# Designing a minibinder for the roqA carrier domain

The target is the carrier domain of nonribosomal peptide synthase roqA from Penicillium rubens.

Target sequence: SAKENTLCSVFAEALGCLAINIGPEDGFYDMGGNSLAAIELVARARNHGLEITVADVIRLQNPRKIARCTAESK

Starting binder sequence: PSEAERVLRRIAEEDPKYREVVETVIKVIRKLEDEEMADAIAEIFEEGDDEAIKKLIKVLLMFEDELPEDVLEYFRKYVQ

This is the structural model for those sequences.
Amino acid sequence: SAKENTLCSVFAEALGCLAINIGPEDGFYDMGGNSLAAIELVARARNHGLEITVADVIRLQNPRKIARCTAESK
Amino acid sequence: PSEAERVLRRIAEEDPKYREVVETVIKVIRKLEDEEMADAIAEIFEEGDDEAIKKLIKVLLMFEDELPEDVLEYFRKYVQ
Repeated sequence: SAKENTLCSVFAEALGCLAINIGPEDGFYDMGGNSLAAIELVARARNHGLEITVADVIRLQNPRKIARCTAESK
Repeated sequence: PSEAERVLRRIAEEDPKYREVVETVIKVIRKLEDEEMADAIAEIFEEGDDEAIKKLIKVLLMFEDELPEDVLEYFRKYVQ
């Protein structure tokens, strides 16, 4: 989905890697994320209109789950 | 006040050079209302050196559309 693709892109930006290396089932912390990178991820996601929190990243981990959770929580 | 705010205030009391940046960061924590982010910020101050804190402030500047201009102005000077 477009939301899922955006999340993959911001994952890559926050992790300092290429977007093609981030798939929708790749966990943020599994790919080398840390507390600072998580804050950056949230900031970048908000700039794309995605209202996620650090808690969402910890709980849901990967772009597919994060994208589905915001759709299902509505 | 949150646990993160209490940790940050303790750090500023122990080292006055952090007083002003801590006060400014607490404004961010209150504005963004993300408890896990606040905890992460506090951890960076507890375990980080000055370079880690500078990197954090650069990241916080990315919330520019959500933060008051006086906070942004302070942060921009801090990372210069």

Each effect reported here rests on a computed assessment of a predicted interface, so neither structures nor outcomes are measured.

## 1. Variant I44V

The mutation I44V is predicted to improve binding over the starting design. In binder helix 3, Ile44 rests against target Leu36, whereas the shorter valine meets both Ser35 and Leu36. Binder Lys55 gains contact with target Leu36 and a salt bridge to Glu40, and binder Leu56 reaches target Ile39. In exchange, binder Asp34 loses its packing on target Thr53 and its hydrogen bond to the Val54 backbone, and binder Glu36 leaves target Ile58. The smaller side chain may let helix 4 settle closer. This variant becomes the current lead.

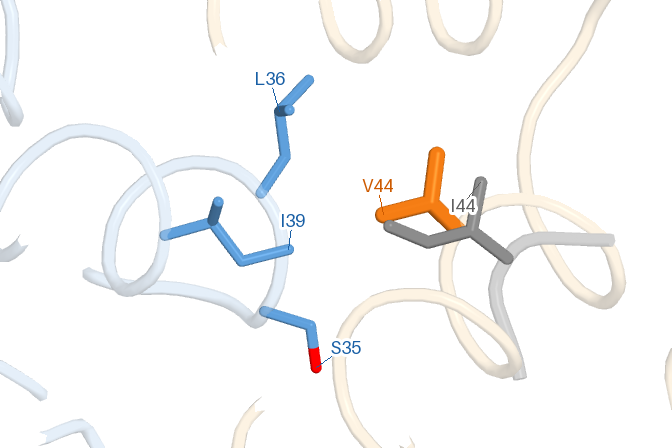
I44V beside target Ser35, Leu36 and Ile39, with the old side chain gray, the new one orange and target residues blue. These views use one predicted model apiece and draw its polar contacts as dashes; the description keeps to bonds found in a majority of the models.

## 2. Variant E43N, A52W, L60V

Together, E43N, A52W and L60V give a predicted loss against the current lead. Binder Asn43 keeps the hydrogen bond to target Ser35, and Trp52 covers target Asn34 and Leu36, where alanine only grazed Leu36. However, Val60 gives up a marginal contact with target Ile39, binder Leu56 also leaves that residue, and the Lys55 salt bridge disappears. The indole's added surface apparently fails to compensate.

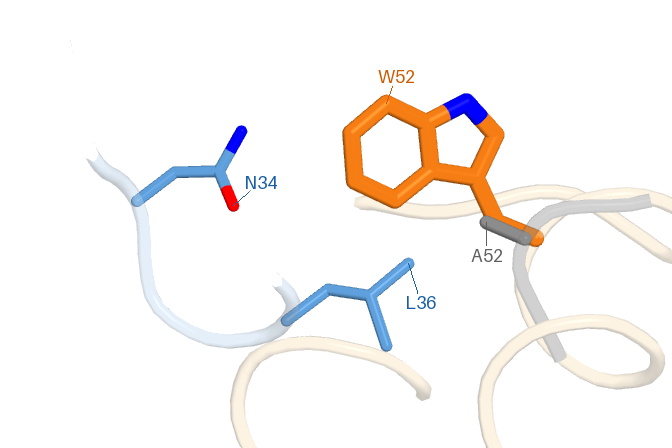
A52W with target Asn34 and Leu36.

## 3. Variant M37W, V59D, F63Y

Combining M37W, V59D and F63Y is predicted to weaken binding severely. In the current lead, these binder positions cover a largely nonpolar surface that includes target Ile39, Val42, Ala43 and Val54. The variant cannot be placed reliably, so its contacts are unknown. Aspartate would bring a negative charge beside target Ile39 and Glu40, and the enlarged rings could crowd the interface.

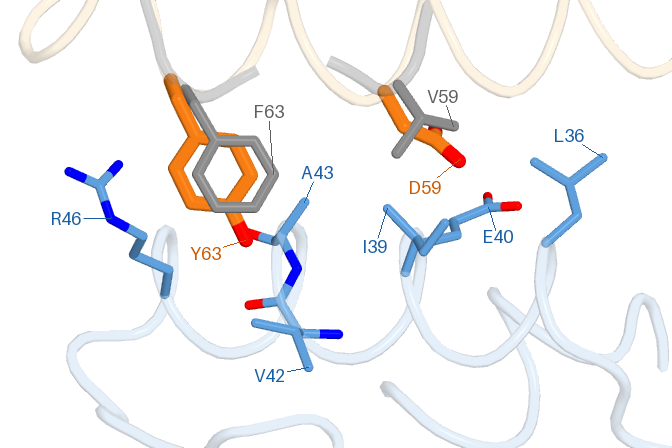
V59D and F63Y overlaid on the earlier design's pose, with target Leu36, Ile39, Glu40, Val42, Ala43 and Arg46.

## 4. Variant E43R, L60P, F63L

The mutations E43R, L60P and F63L bring a large predicted loss, with no dependable binding arrangement. Proline lacks the amide hydrogen that a helix needs and may distort binder helix 4. Leucine may also fill the Phe63 site on target Val42, Ala43 and Arg46 poorly, while arginine replaces the glutamate that hydrogen-bonds to target Ser35.

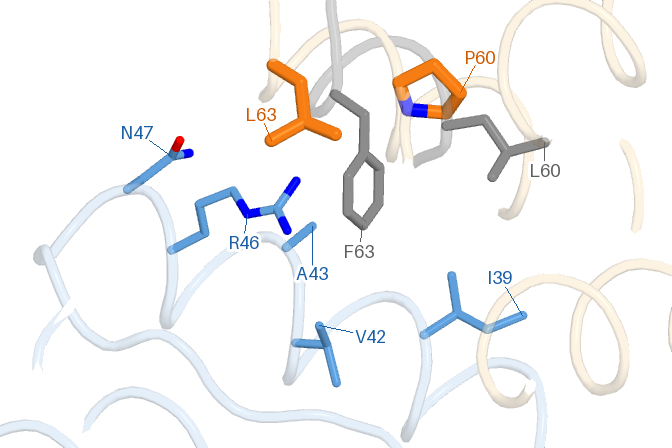
F63L and L60P with target Ile39, Val42, Ala43, Arg46 and Asn47.

## 5. Variant M37Y

On its own, M37Y is predicted to impair binding. Tyrosine retains methionine's contacts with target Ile39, Val42 and Val54 and even adds a hydrogen bond to the Ile39 backbone. Elsewhere, though, binder Leu56 parts from target Leu36. A flexible methionine probably adapts to this patch better than a rigid ring, which may shift the neighboring helix.

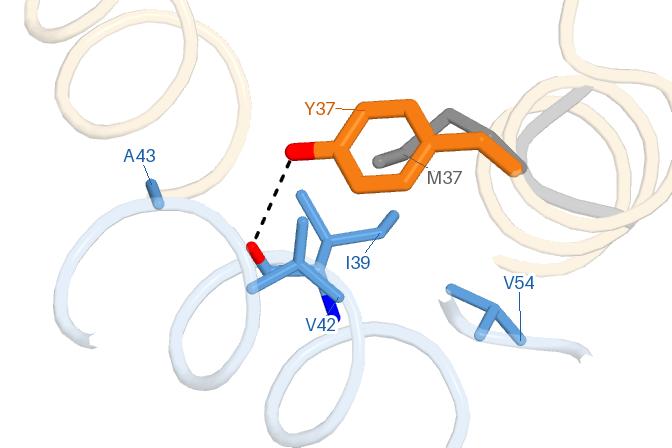
M37Y with target Ile39, Val42, Ala43 and Val54.

## 6. Variant E36I, I41K, F63Q

With E36I, I41K and F63Q, predicted binding diminishes sharply and the binder's placement becomes uncertain. In the current lead, Glu36 lies against target Val54 and Ala55, and binder Ile41 against target Ile39. Lysine would introduce charge at the latter nonpolar contact, while glutamine removes the aromatic face of binder Phe63. Either could contribute, but the mutations are not separated.

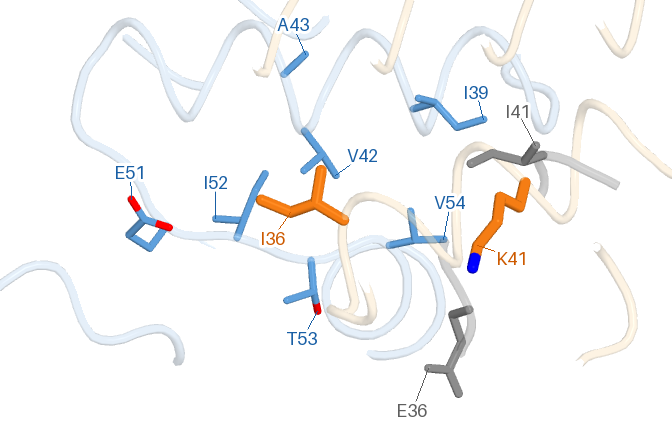
E36I and I41K overlaid on the earlier design's pose, with target Ile39, Val42, Ala43, Glu51, Ile52, Thr53 and Val54.

## 7. Variant V7T, V44T, V59T

Introducing V7T, V44T and V59T leaves predicted binding about the same, and the current lead stays. Binder position 7 has no lasting target contact. Thr44 keeps target Leu36 but loses Ser35, and Thr59 preserves the contacts with target Ile39 and Glu40. Threonine closely matches valine's branched shape, suggesting that these sites accept a hydroxyl when size is conserved.

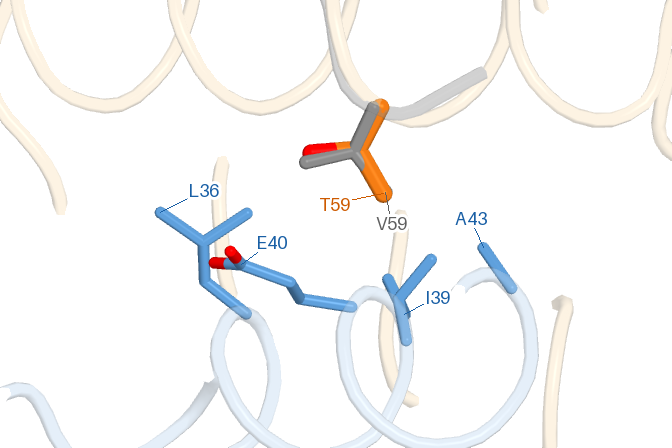
V59T with target Leu36, Ile39, Glu40 and Ala43.

## 8. Variant E43H, V44D, V59W

The set E43H, V44D and V59W is predicted to impair binding greatly. No trustworthy complex emerges, so only the old contacts offer clues. Binder Asp44 would put a charge against target Leu36, and Trp59 would need far more room than valine beside target Ile39 and Glu40. Histidine might also disturb the hydrogen bond to target Ser35.

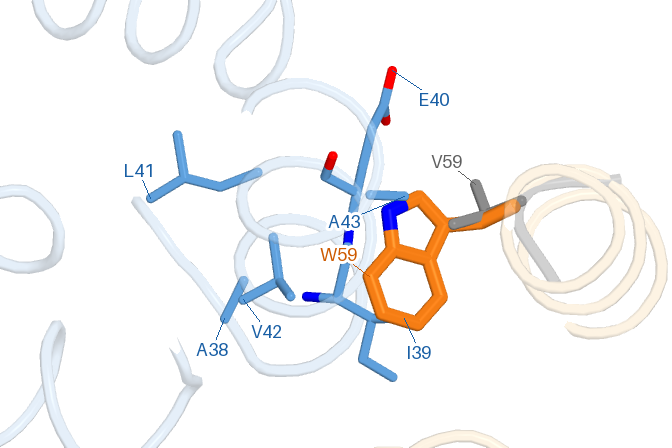
V59W overlaid on the earlier design's pose, with target Ala38, Ile39, Glu40, Leu41, Val42 and Ala43.

## 9. Variant D34H, A40V, I41V

For D34H, A40V and I41V, the predicted loss is large. Binder Val40 still meets target Ser35 and Ile39, but Val41 no longer reaches Ile39, and His34 loses a faint contact with target Thr53. Binder Met37 also leaves target Val42 and Val54, and binder Val44 leaves target Ser35. Extra bulk at position 40, shorter reach at 41, or both may unseat helix 3.

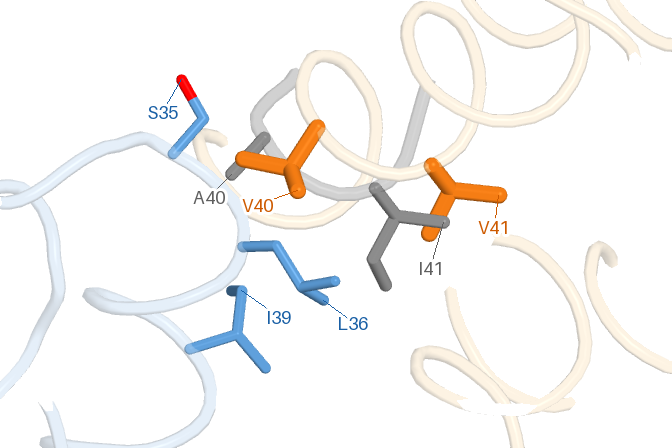
A40V and I41V with target Ser35, Leu36 and Ile39.

## 10. Variant E36A, E43D, A52Q

Jointly, E36A, E43D and A52Q are predicted to strengthen binding. Binder Ala36 keeps the contacts with target Val54 and Ala55 without bringing a carboxylate to that nonpolar patch. Asp43 holds the hydrogen bond to target Ser35 with a shorter, less flexible side chain, and Gln52 rests on target Leu36, which alanine scarcely reached. Any of these may supply the benefit, and all are carried into the current lead.

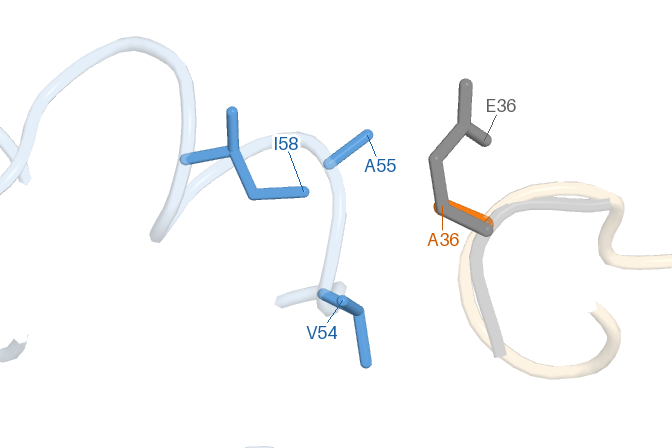
E36A with target Val54, Ala55 and Ile58.

## 11. Variant L72V

The mutation L72V has essentially no predicted effect. Neither leucine nor valine at this site in binder helix 5 makes sustained contact with the target, which probably explains the indifference. The current lead keeps Leu72.

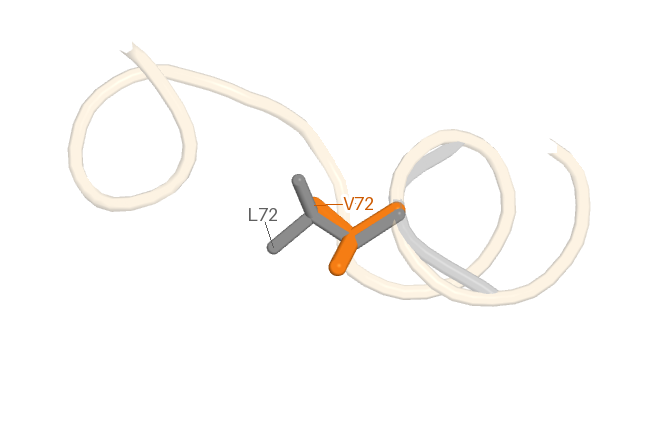
L72V, with no target residue near enough to draw.

## 12. Variant E13R, T24V, K31A

After E13R, T24V and K31A, predicted binding is about level with the current lead. These positions in binder helices 1 and 2 do not engage the target before or after mutation, so even their charge changes appear to matter little. None is retained.

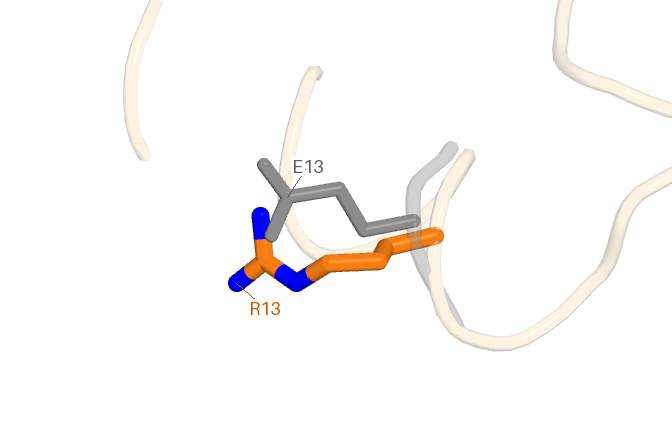
E13R, with no target residue within drawing range.

## 13. Variant I11V, K31A, E66L

The combination of I11V, K31A and E66L is predicted to be roughly neutral and is not adopted. Binder positions 11 and 31 remain off the interface. Leu66 still lies against target Arg46 but cannot form glutamate's salt bridge. That ion pair therefore seems dispensable, perhaps because binder Asp65 also pairs with Arg46 in the current lead.

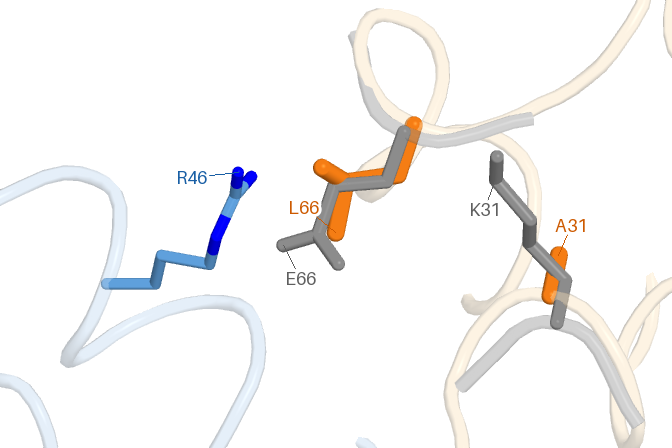
E66L and K31A, with target Arg46.

## 14. Variant V44M, M62V, F63N

Making V44M, M62V and F63N is predicted to diminish binding markedly. Binder Met44 keeps target Leu36 but loses Ser35, and Val62 keeps target Ala43 but loses Arg44. Asn63 hydrogen-bonds to target Asn47 and the Ala43 backbone, yet gives up Val42, and the salt bridge from binder Asp65 to target Arg46 breaks. The new polar bonds seem a poor exchange for the lost packing and ion pair.

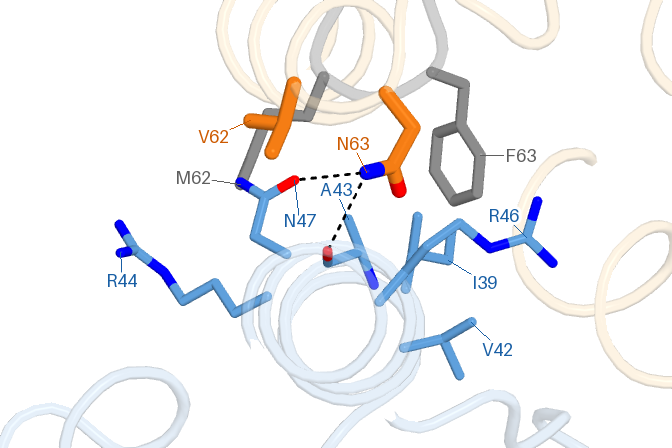
F63N and M62V with target Ile39, Val42, Ala43, Arg44, Arg46 and Asn47.

## 15. Variant A36L, M37V, V44R

The mutations A36L, M37V and V44R produce a steep predicted loss. Binder Leu36 preserves alanine's contacts, but Val37 reaches only target Ile39, abandoning Val42 and Val54. Binder Arg44 touches only target Leu36, binder Ala40 and Asp43 also release target Ser35, and the Lys55 salt bridge is lost. Binder Asp34 regains its hydrogen bond to the target Val54 backbone, and binder Val59 and Met62 pick up target Leu36 and Glu40, respectively. The pattern suggests a shift into a less favorable seating.

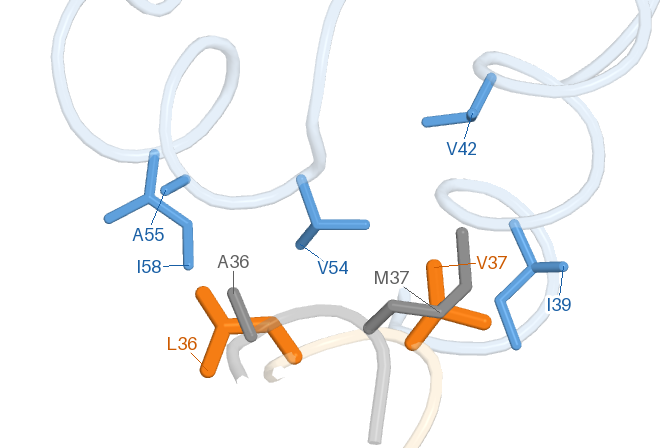
A36L and M37V with target Ile39, Val42, Val54, Ala55 and Ile58.

## 16. Variant E73R

Reversing a charge with E73R makes no appreciable difference to predicted binding. Neither side chain at this position in binder helix 5 holds a stable contact with the target, and the current lead is unchanged.

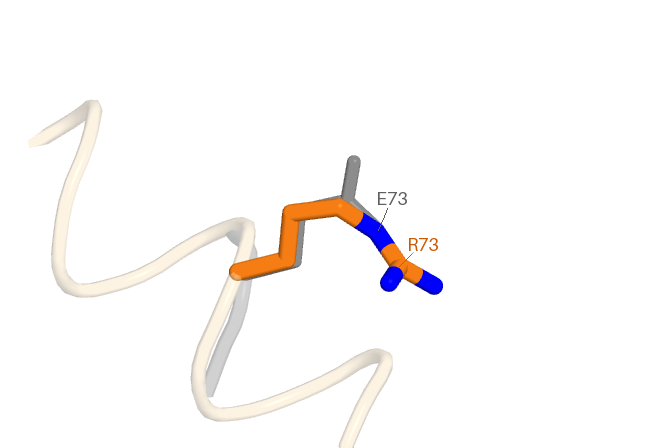
E73R, with no target residue close enough to show.

## The resulting design and what the predictions favor

The best design is variant 10, which carries I44V, E36A, E43D and A52Q. It shows a large predicted gain over the start, and its interface is modelled with confidence.

Final binder sequence: PSEAERVLRRIAEEDPKYREVVETVIKVIRKLEDEAMADAIADVFEEGDDEQIKKLIKVLLMFEDELPEDVLEYFRKYVQ

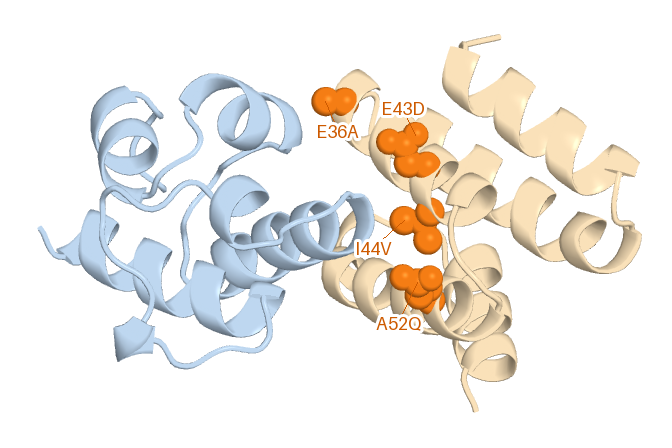
The whole final complex, with the target pale blue, the binder pale orange and side chains that differ from the start as orange spheres.

The predictions favor a close nonpolar fit of binder helices 3 and 4 over target Leu36, Ile39, Val42, Ala43 and Val54. On helix 3, that means flexible Met37, small Ala40, aliphatic Ile41 and compact Val44. On helix 4, it means Leu56, a valine-sized residue at 59, long Met62 and aromatic Phe63. Only the preferences for Met37 over tyrosine and Val44 over isoleucine rest on single mutations; the rest are inferred from contacts and combined changes.

Around this core, the favored binder has Ala36 by target Val54 and Ala55, Asp43 bonded to target Ser35, Gln52 on target Leu36, Lys55 paired with target Glu40, and an acidic side chain near target Arg46. Threonine appears tolerated at binder positions 44 and 59, as does leucine at 66.

The predictions argue against variants that put charge at binder positions 41, 44 or 59, add bulk at 40, 44 or 59, place proline in helix 4, or replace Met37 or Phe63. For this target, they favor preserving the nonpolar fit over adding hydrogen bonds at its expense.